# A minibinder against a Dabb family protein

The target is a Dabb family protein from Micrococcaceae: MGETRFVRHIALFRWKEGARPDPDKVARELAAIAEGTNALHFEAGPALGLGHPTYDFAVVADFATAEDYLAYREEPNHRSYVNDVLRPAAADVAAMQIASQVSGDSRDV

The starting design is a 90-residue minibinder: VDFAALSPGELEAYQRREIRRLIREYEARVPRLRRQMAADLRALIDSGDFSPYAAEDILYDYRNRLRSATSEFMIEVGWVARGGDYDLNV

Structure prediction before any mutation:
Amino acid sequence: MGETRFVRHIALFRWKEGARPDPDKVARELAAIAEGTNALHFEAGPALGLGHPTYDFAVVADFATAEDYLAYREEPNHRSYVNDVLRPAAADVAAMQIASQVSGDSRDV
Amino acid sequence: VDFAALSPGELEAYQRREIRRLIREYEARVPRLRRQMAADLRALIDSGDFSPYAAEDILYDYRNRLRSATSEFMIEVGWVARGGDYDLNV
Repeated sequence: MGETRFVRHIALFRWKEGARPDPDKVARELAAIAEGTNALHFEAGPALGLGHPTYDFAVVADFATAEDYLAYREEPNHRSYVNDVLRPAAADVAAMQIASQVSGDSRDV
Repeated sequence: VDFAALSPGELEAYQRREIRRLIREYEARVPRLRRQMAADLRALIDSGDFSPYAAEDILYDYRNRLRSATSEFMIEVGWVARGGDYDLNV
């Protein structure tokens, strides 16, 4: 069996009707919170709307280990932002974690 | 609300009151959405503009709205029950 290289956390949000937060602000603030964690990579942004069904916003974050992901989830600034900013705006949330591959990273292209 | 300012008895009273309110709102919202979906589908078939794509768009939209109604209810009940600190797993 191949070695798990990274843990990739994926979170999806649908916003309440008429309560859409500024997606650029949310992305920047979550990225700043992630800088205080062991996250190896962090991206967040609004949906492109290319199909059915869609969420409104996504977060993708990479961690070296499951322990690092769990620490991110419990990090106080992250926890406060989730409860004080994201929760009031969210109509729906989904999340999962998968094994992340290192080869084929196209961030530089 | 400032959960930290509540005594244990005040916290429980608030939790019971708020969860009761959330239940009432949920019980009103879901049937309303179901009626609206049926009405929108009826309007489509009565309009002469019926297409599988238009029907699919209606069904997709209401699936999302019904999903949101349940998810919003569960998120807020959990937040209240946990005294303002609920793990959304995000």

The binder meets the site with its second helix and its C-terminal loop. The helix runs from target His52, past the target's strand residues Arg14, Ala91 and Asp92, to target Arg87. The loop sets acidic side chains against target Arg73 and Arg79, and ends with binder Val90 in a hydrophobic pocket formed by target Ala11, Phe13, Val82 and Val93.

Every structure and binding effect described here is predicted by computation, not measured. Each variant is built on and compared with the current lead, the best design so far. Residues belong to the binder unless assigned to the target.

## The helix face and the terminal loop

The p.Tyr60Gln/p.Asn64Thr/p.Ser68Trp variant's engagement with the target likely fades sharply. In the starting design, Tyr60 rests on target His52, Asn64 on target Arg14 and Ser68 on target Ala91. The variant cannot be placed reliably, so its contacts are unknown. Tryptophan may be too bulky for the space serine occupies, though either accompanying change could contribute.

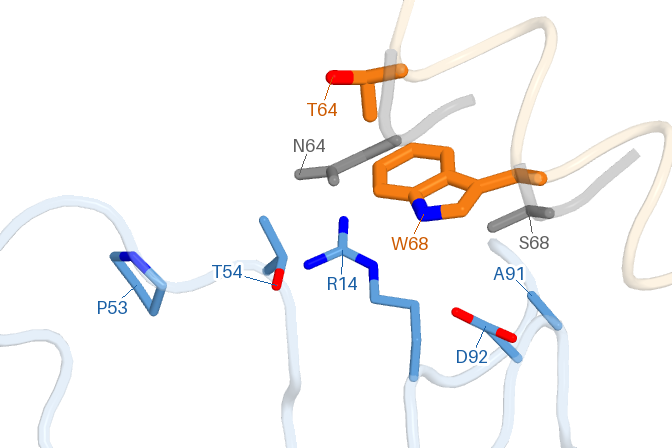
The p.Ser68Trp/p.Asn64Thr changes, with old side chains in gray, new ones in orange, and target Arg14, Thr54, Ala91 and Asp92 in blue. Only one of the repeated predictions is pictured each time, with dashes for its possible hydrogen bonds; the text goes by what most predictions agree on, which may be fewer bonds.

If p.Arg67Lys/p.Asn89Gly is tested, it should come out ahead of the current lead. Lys67 preserves the salt bridge to target Asp92 and trades a hydrogen bond to target Tyr55 for packing against target Thr54. Gly89 gives up hydrogen bonds to target Tyr69 and Arg73, and Asp57 loses its bond to target His52. These contacts do not explain the gain, though glycine's flexibility may let the loop settle with less strain. Both changes are carried forward.

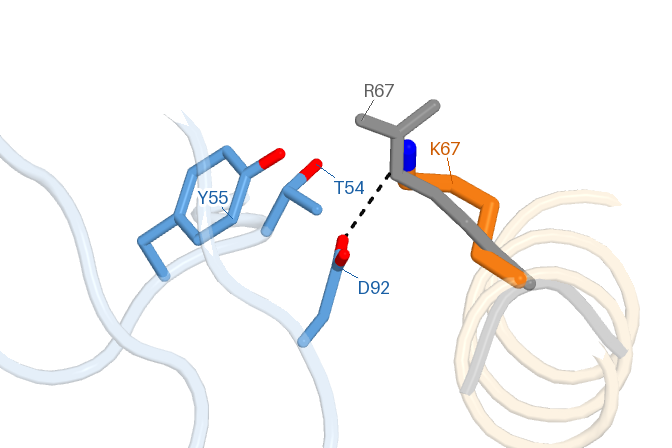
The p.Arg67Lys change beside target Thr54, Tyr55 and Asp92.

The binder next receives p.Lys67Arg/p.Glu76Asp/p.Gly89Asn, and the predicted outcome for binding is a decline. Arg67 and Asn89 recover their original hydrogen bonds, but Asp76, a methylene shorter than glutamate, loses the salt bridge to target Arg87. The backbone hydrogen bond between Tyr86 and target Asn83 also disappears. Because the variant undoes the preceding gain, the shorter acid cannot take sole blame. The current lead stands.

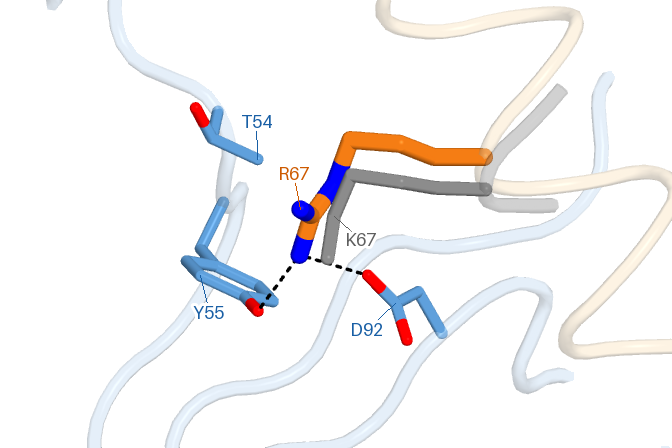
The p.Lys67Arg change beside target Thr54, Tyr55 and Asp92.

The p.Asn64Leu/p.Asp87Tyr/p.Leu88Lys variant is expected to bind more weakly than the current lead. Leu64 still lies against target Arg14 and also reaches target Thr54. Tyr87, however, forfeits the salt bridge to target Arg73, and Lys88 only grazes target Val82, where leucine nestles among target Val82, Arg87 and Val93. Removing an acid near arginines and putting a charge beside valines both plausibly cost more than new contacts from Tyr60 and Tyr86 return.

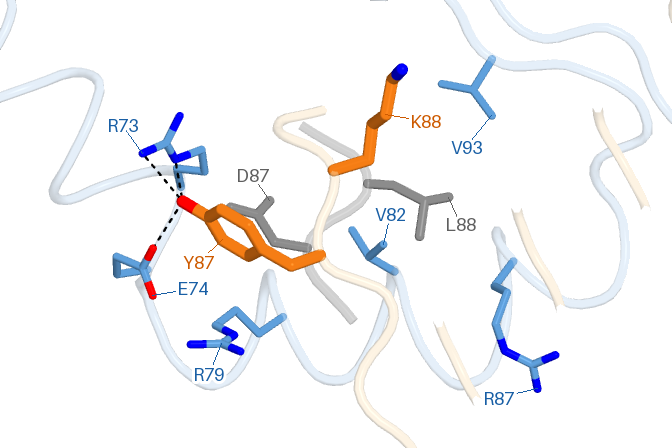
The p.Asp87Tyr/p.Leu88Lys changes among target Arg73, Arg79, Val82, Arg87 and Val93.

After p.Lys67Glu/p.Asp85Ser/p.Leu88His, the computed affinity for the target is far lower, and no dependable bound arrangement emerges. The variant replaces the salt-bridge partners of target Asp92 and Arg79, along with the leucine against target Val82. In the old arrangement, Glu67 would face target Asp92, so repulsion between acids is a reasonable, though unisolated, cause.

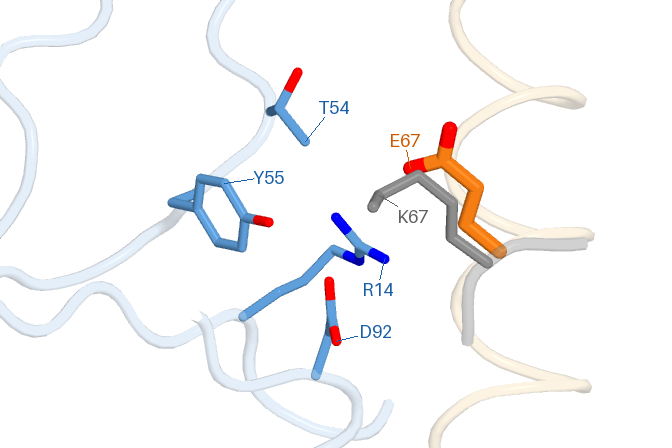
The p.Lys67Glu change with target Arg14, Thr54, Tyr55 and Asp92.

For this binder, p.Lys67Arg/p.Glu76Asp/p.Val90Ile is predicted to hinder binding. Arg67 regains its hydrogen bond to target Tyr55, while Asp76 again fails to hold target Arg87. Ile90 stays in the pocket but loses target Val93, and neighbouring Leu88 slips off target Val82. The pattern suggests an acid too short to reach and a terminal residue slightly too large to fit.

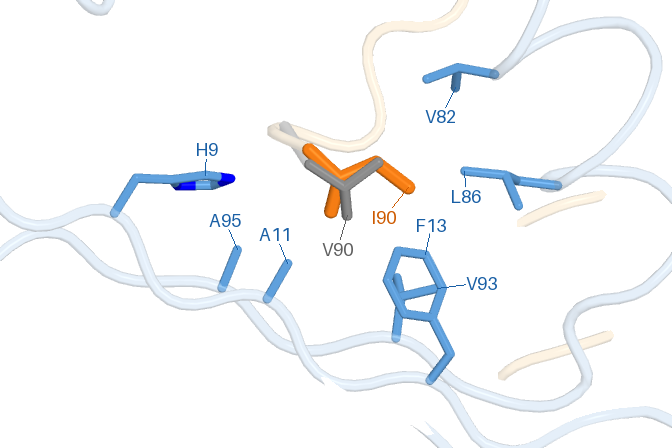
The p.Val90Ile change among target Ala11, Phe13, Val82 and Val93.

## Helix positions at the margin of the site

The p.Leu66Phe/p.Ala81Leu/p.Arg82His variant's modelled engagement with the target intensifies. None of these positions makes a lasting target contact before or after, so the interface offers no explanation. An effect on the binder's own packing is possible. All three changes enter the current lead.

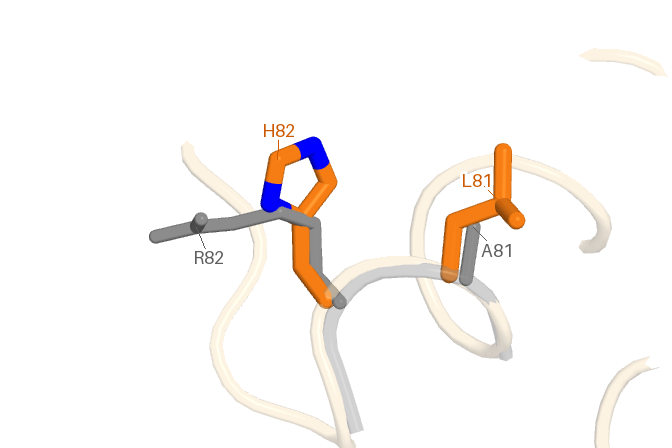
The p.Arg82His/p.Ala81Leu changes, with no target residue near enough to draw.

If p.Tyr53Glu/p.Asp57Glu/p.Arg63Ala is tested, it should outperform the current lead. Position 53 remains out of steady contact, Glu57 brushes target His52 as aspartate does, and Ala63 drops a glancing contact with target Thr54. Elsewhere, Asn64 gains a backbone hydrogen bond with target Arg14, and Asp87 no longer sits close to the like charge of target Glu74. The benefit may therefore be indirect, through a small shift in seating. The three changes are retained together.

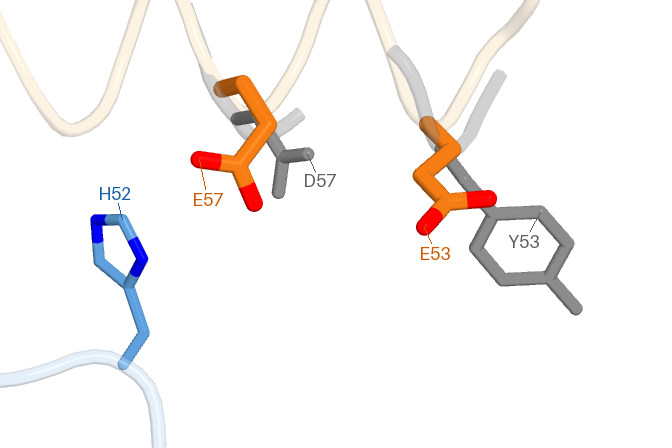
The p.Asp57Glu/p.Tyr53Glu changes with target His52.

## The loop's acids and the outlying positions

With p.Asp85Glu/p.Asp87Asn made to the binder, the predicted outcome is a steep decline in binding. Glu85 keeps the salt bridge to target Arg79. Asn87 replaces salt bridges to target Arg73 and Arg79 with hydrogen bonds to target Arg73 and Glu74, while Ile75 and Val90 both lose target Val93. Asparagine has nearly the shape of aspartate without its charge, which makes lost attraction to the arginines a likely contributor.

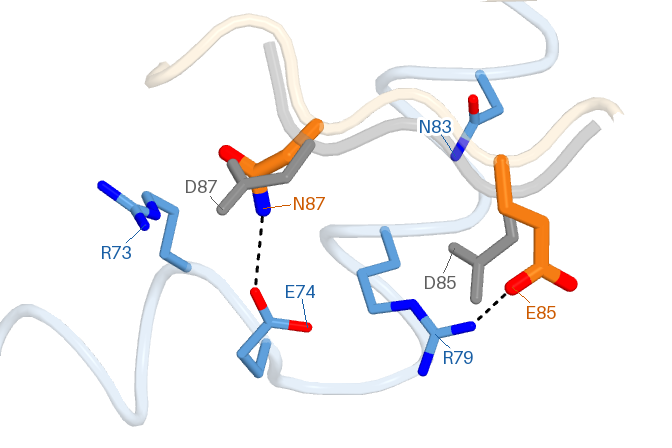
The p.Asp87Asn/p.Asp85Glu changes beside target Arg73, Glu74, Arg79 and Asn83.

The p.Val1Pro/p.Ser51Asp/p.Ala54Glu variant is expected to bind on par with the current lead. Neither the old nor the new residues hold a contact with the target, and extra negative charge at these positions appears to bring nothing. The changes are not kept.

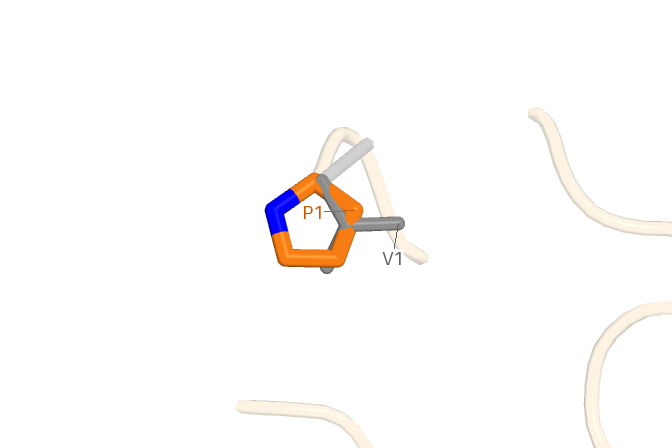
The p.Val1Pro change, with no target residue within drawing distance.

## The strand contacts and the hydrophobic pocket

After p.Ser71Lys/p.Asp85Ser, the predicted affinity is lower. Lys71 lies against target Asp92 but loses serine's hydrogen bond and forms no salt bridge in its place: opposite charges also need suitable geometry to pair. Ser85 reduces the salt bridge with target Arg79 to a hydrogen bond. Packing is also lost between Ile75 and target Val93, and between Asp87 and target Arg79. Either change could account for the decline.

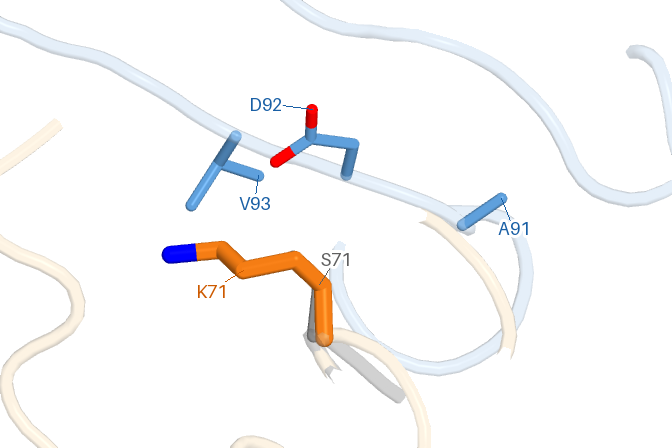
The p.Ser71Lys change beside target Ala91, Asp92 and Val93.

For this binder, p.Tyr60Gln/p.Ser68Leu/p.Leu88Thr is computed to hinder binding severely, leaving its position on the target unresolved. In the current lead, Ser68 hydrogen-bonds to target Arg14, which a leucine side chain cannot do. The other changes remove the aromatic ring on target His52 and shorten the side chain on target Val82, so the damage may be spread along the interface.

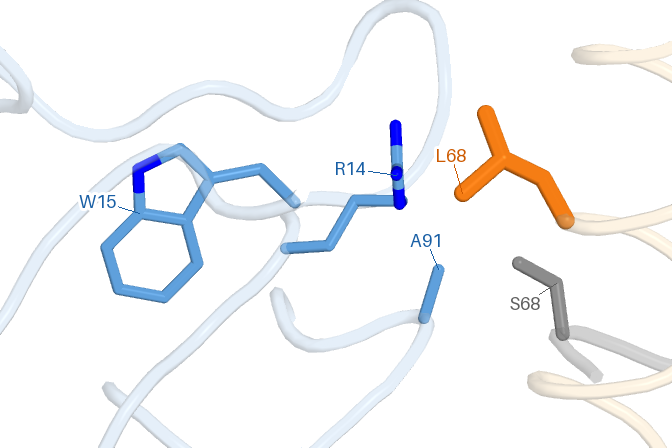
The p.Ser68Leu change with target Arg14, Trp15 and Ala91.

The p.Glu72Asp/p.Tyr86Phe/p.Leu88Lys variant's engagement is predicted to fade greatly, and its modelled complex is too uncertain to read. In the current lead, Glu72 lies along target Lys16 and Ala91, which aspartate might reach less well. Tyr86 bonds to target Asn83 through the backbone, as phenylalanine could in principle. Lys88 again brings charge to target Val82, but the earlier variant carrying it suffers less, so the other changes or the altered background probably matter too.

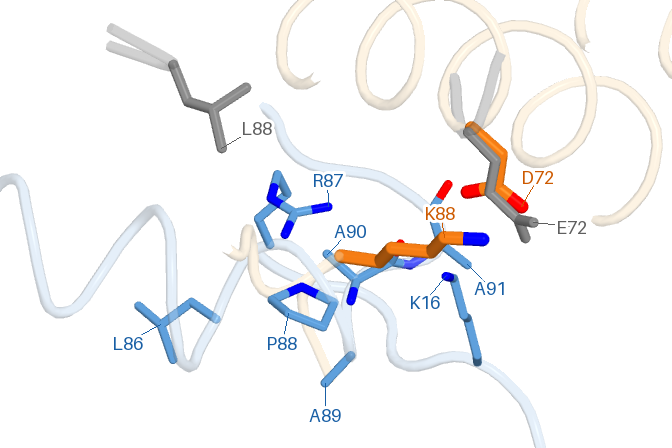
The p.Glu72Asp/p.Leu88Lys changes, overlaid on the current lead's pose, with target Lys16, Arg87 and Ala91.

If p.Asp87Asn/p.Gly89Asn/p.Val90Ile is tested, it should come out far behind the current lead. Asn87 still touches target Arg73 and Arg79, but without salt bridges. Ile90 loses target Ala11, and its backbone hydrogen bond moves from target His9 to target His78. New hydrogen bonds from Asn89 to target Tyr69 and from Asp85 to target Asn83 evidently do not compensate. Both variants carrying Asn87 fare very poorly, which strengthens the case for aspartate without isolating it.

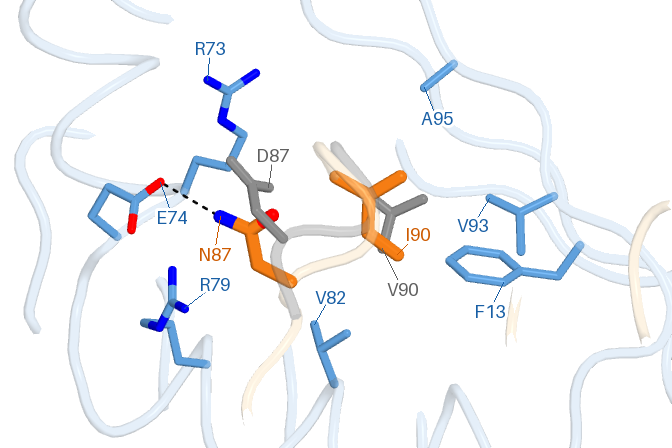
The p.Val90Ile/p.Asp87Asn changes among target Phe13, Arg73, Arg79, Val82 and Val93.

The binder is given p.Ser68Ile/p.Asp87Glu, and the computed outcome is a large decline in binding, with no trustworthy placement on the target. Isoleucine replaces the hydroxyl that bonds to target Arg14 with branched bulk. Glutamate preserves the charge facing target Arg73 and Arg79 but extends its reach. Crowding at position 68 would fit the earlier variants, although a misplaced carboxylate cannot be excluded.

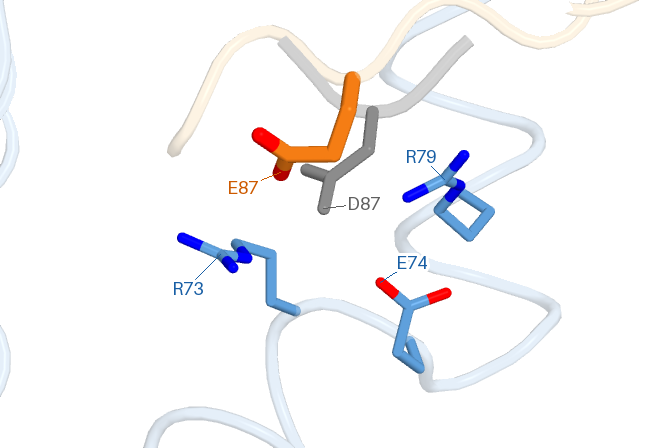
The p.Asp87Glu change beside target Arg73, Glu74 and Arg79.

The p.Ile75Leu/p.Asp85Glu/p.Val90Phe variant is expected to show weaker binding than the current lead. Leu75 shifts from target Arg87 and Val93 to target Asp92, and Glu85 this time loses target Arg79. Phe90 reaches target Leu86 but gives up target Ala11 and the backbone bond to target His9. Along the helix, new polar contacts form with target Ala91 and Lys16, while the salt bridge from Lys67 to target Asp92 breaks. The altered shapes seem to reseat the binder less favorably.

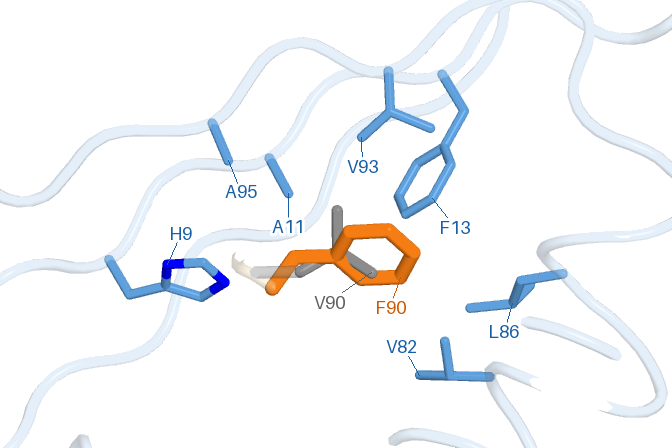
The p.Val90Phe change among target His9, Ala11, Phe13, Val82, Leu86 and Val93.

## Polar contacts along the helix and loop

After p.Tyr60His/p.Ser68Asn/p.Glu76Tyr, the modelled affinity is much lower, and the new contacts cannot be assigned. Tyr76 lacks the charge that pairs with target Arg87, and His60 offers target His52 a smaller ring. Asparagine can still form hydrogen bonds, so if position 68 contributes to the loss, polarity alone is not enough there and small size probably matters.

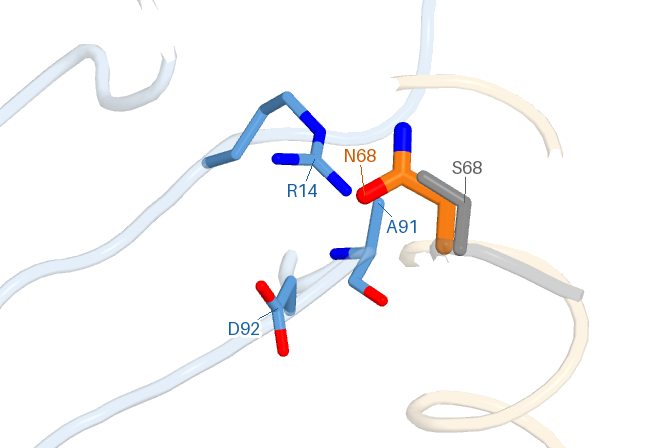
The p.Ser68Asn change, overlaid on the current lead's pose, with target Arg14, Ala91 and Asp92.

For this binder, p.Asp61Asn/p.Glu76Arg/p.Tyr86Arg is predicted to hinder binding greatly, and no convincing complex forms. Asp61 has no regular target contact to lose. Arg76, however, would confront target Arg87 with a like charge, and Arg86 replaces the tyrosine beside target Asn83, on the same arginine-bearing stretch of the target. Electrostatic repulsion is a plausible reading.

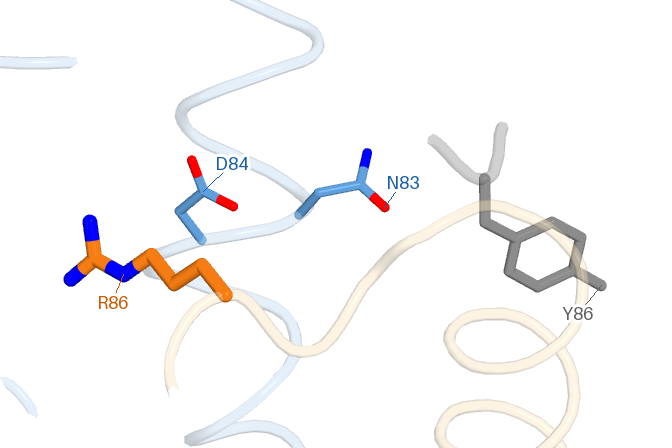
The p.Tyr86Arg change, overlaid on the current lead's pose, with target Asn83 and Asp84.

## The whole interface

The best design carries p.Tyr53Glu/p.Asp57Glu/p.Arg63Ala/p.Leu66Phe/p.Arg67Lys/p.Ala81Leu/p.Arg82His/p.Asn89Gly. It is predicted to bind far better than the starting design, and its interface is modelled with confidence.

Its sequence is: VDFAALSPGELEAYQRREIRRLIREYEARVPRLRRQMAADLRALIDSGDFSPEAAEEILYDYANRFKSATSEFMIEVGWVLHGGDYDLGV

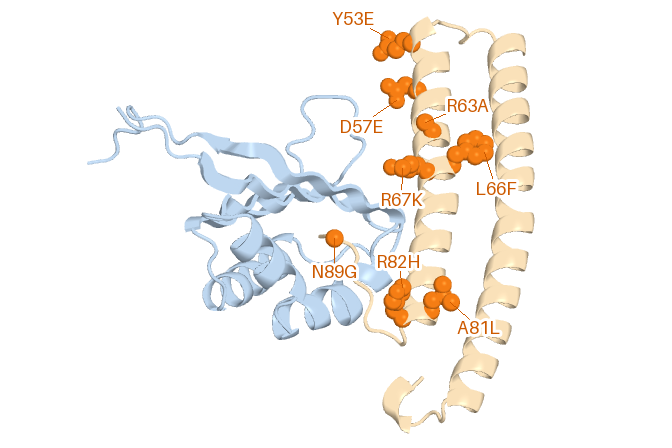
The final complex, with the target in pale blue, the binder in pale orange and side chains that differ from the start as orange spheres.

The predictions favor a binder that answers the target's charges with side chains of suitable length: Asp85 and Asp87 for target Arg79 and Arg73, Glu76 for target Arg87, and Lys67 for target Asp92. Where the helix crosses the strands, they favor small hydroxyl-bearing residues, with Ser68 bonding to target Arg14 and Ser71 to target Asp92. The hydrophobic surface appears best served by moderate aliphatic side chains: Ile75 on target Val93, Leu88 on target Val82, and Val90 in the pocket by target Ala11 and Phe13, preceded by a flexible Gly89. Tyr60 supplies an aromatic contact with target His52.

The predictions disfavor variants that enlarge position 68 or 90, make position 88 polar, neutralize or resize the salt-bridging acids, or reverse the charge at position 67 or 76. Since every variant combines changes, these preferences are inferences. The predicted gains come from preserving the central contacts while adjusting their neighbours and helix positions that make little or no contact with the target.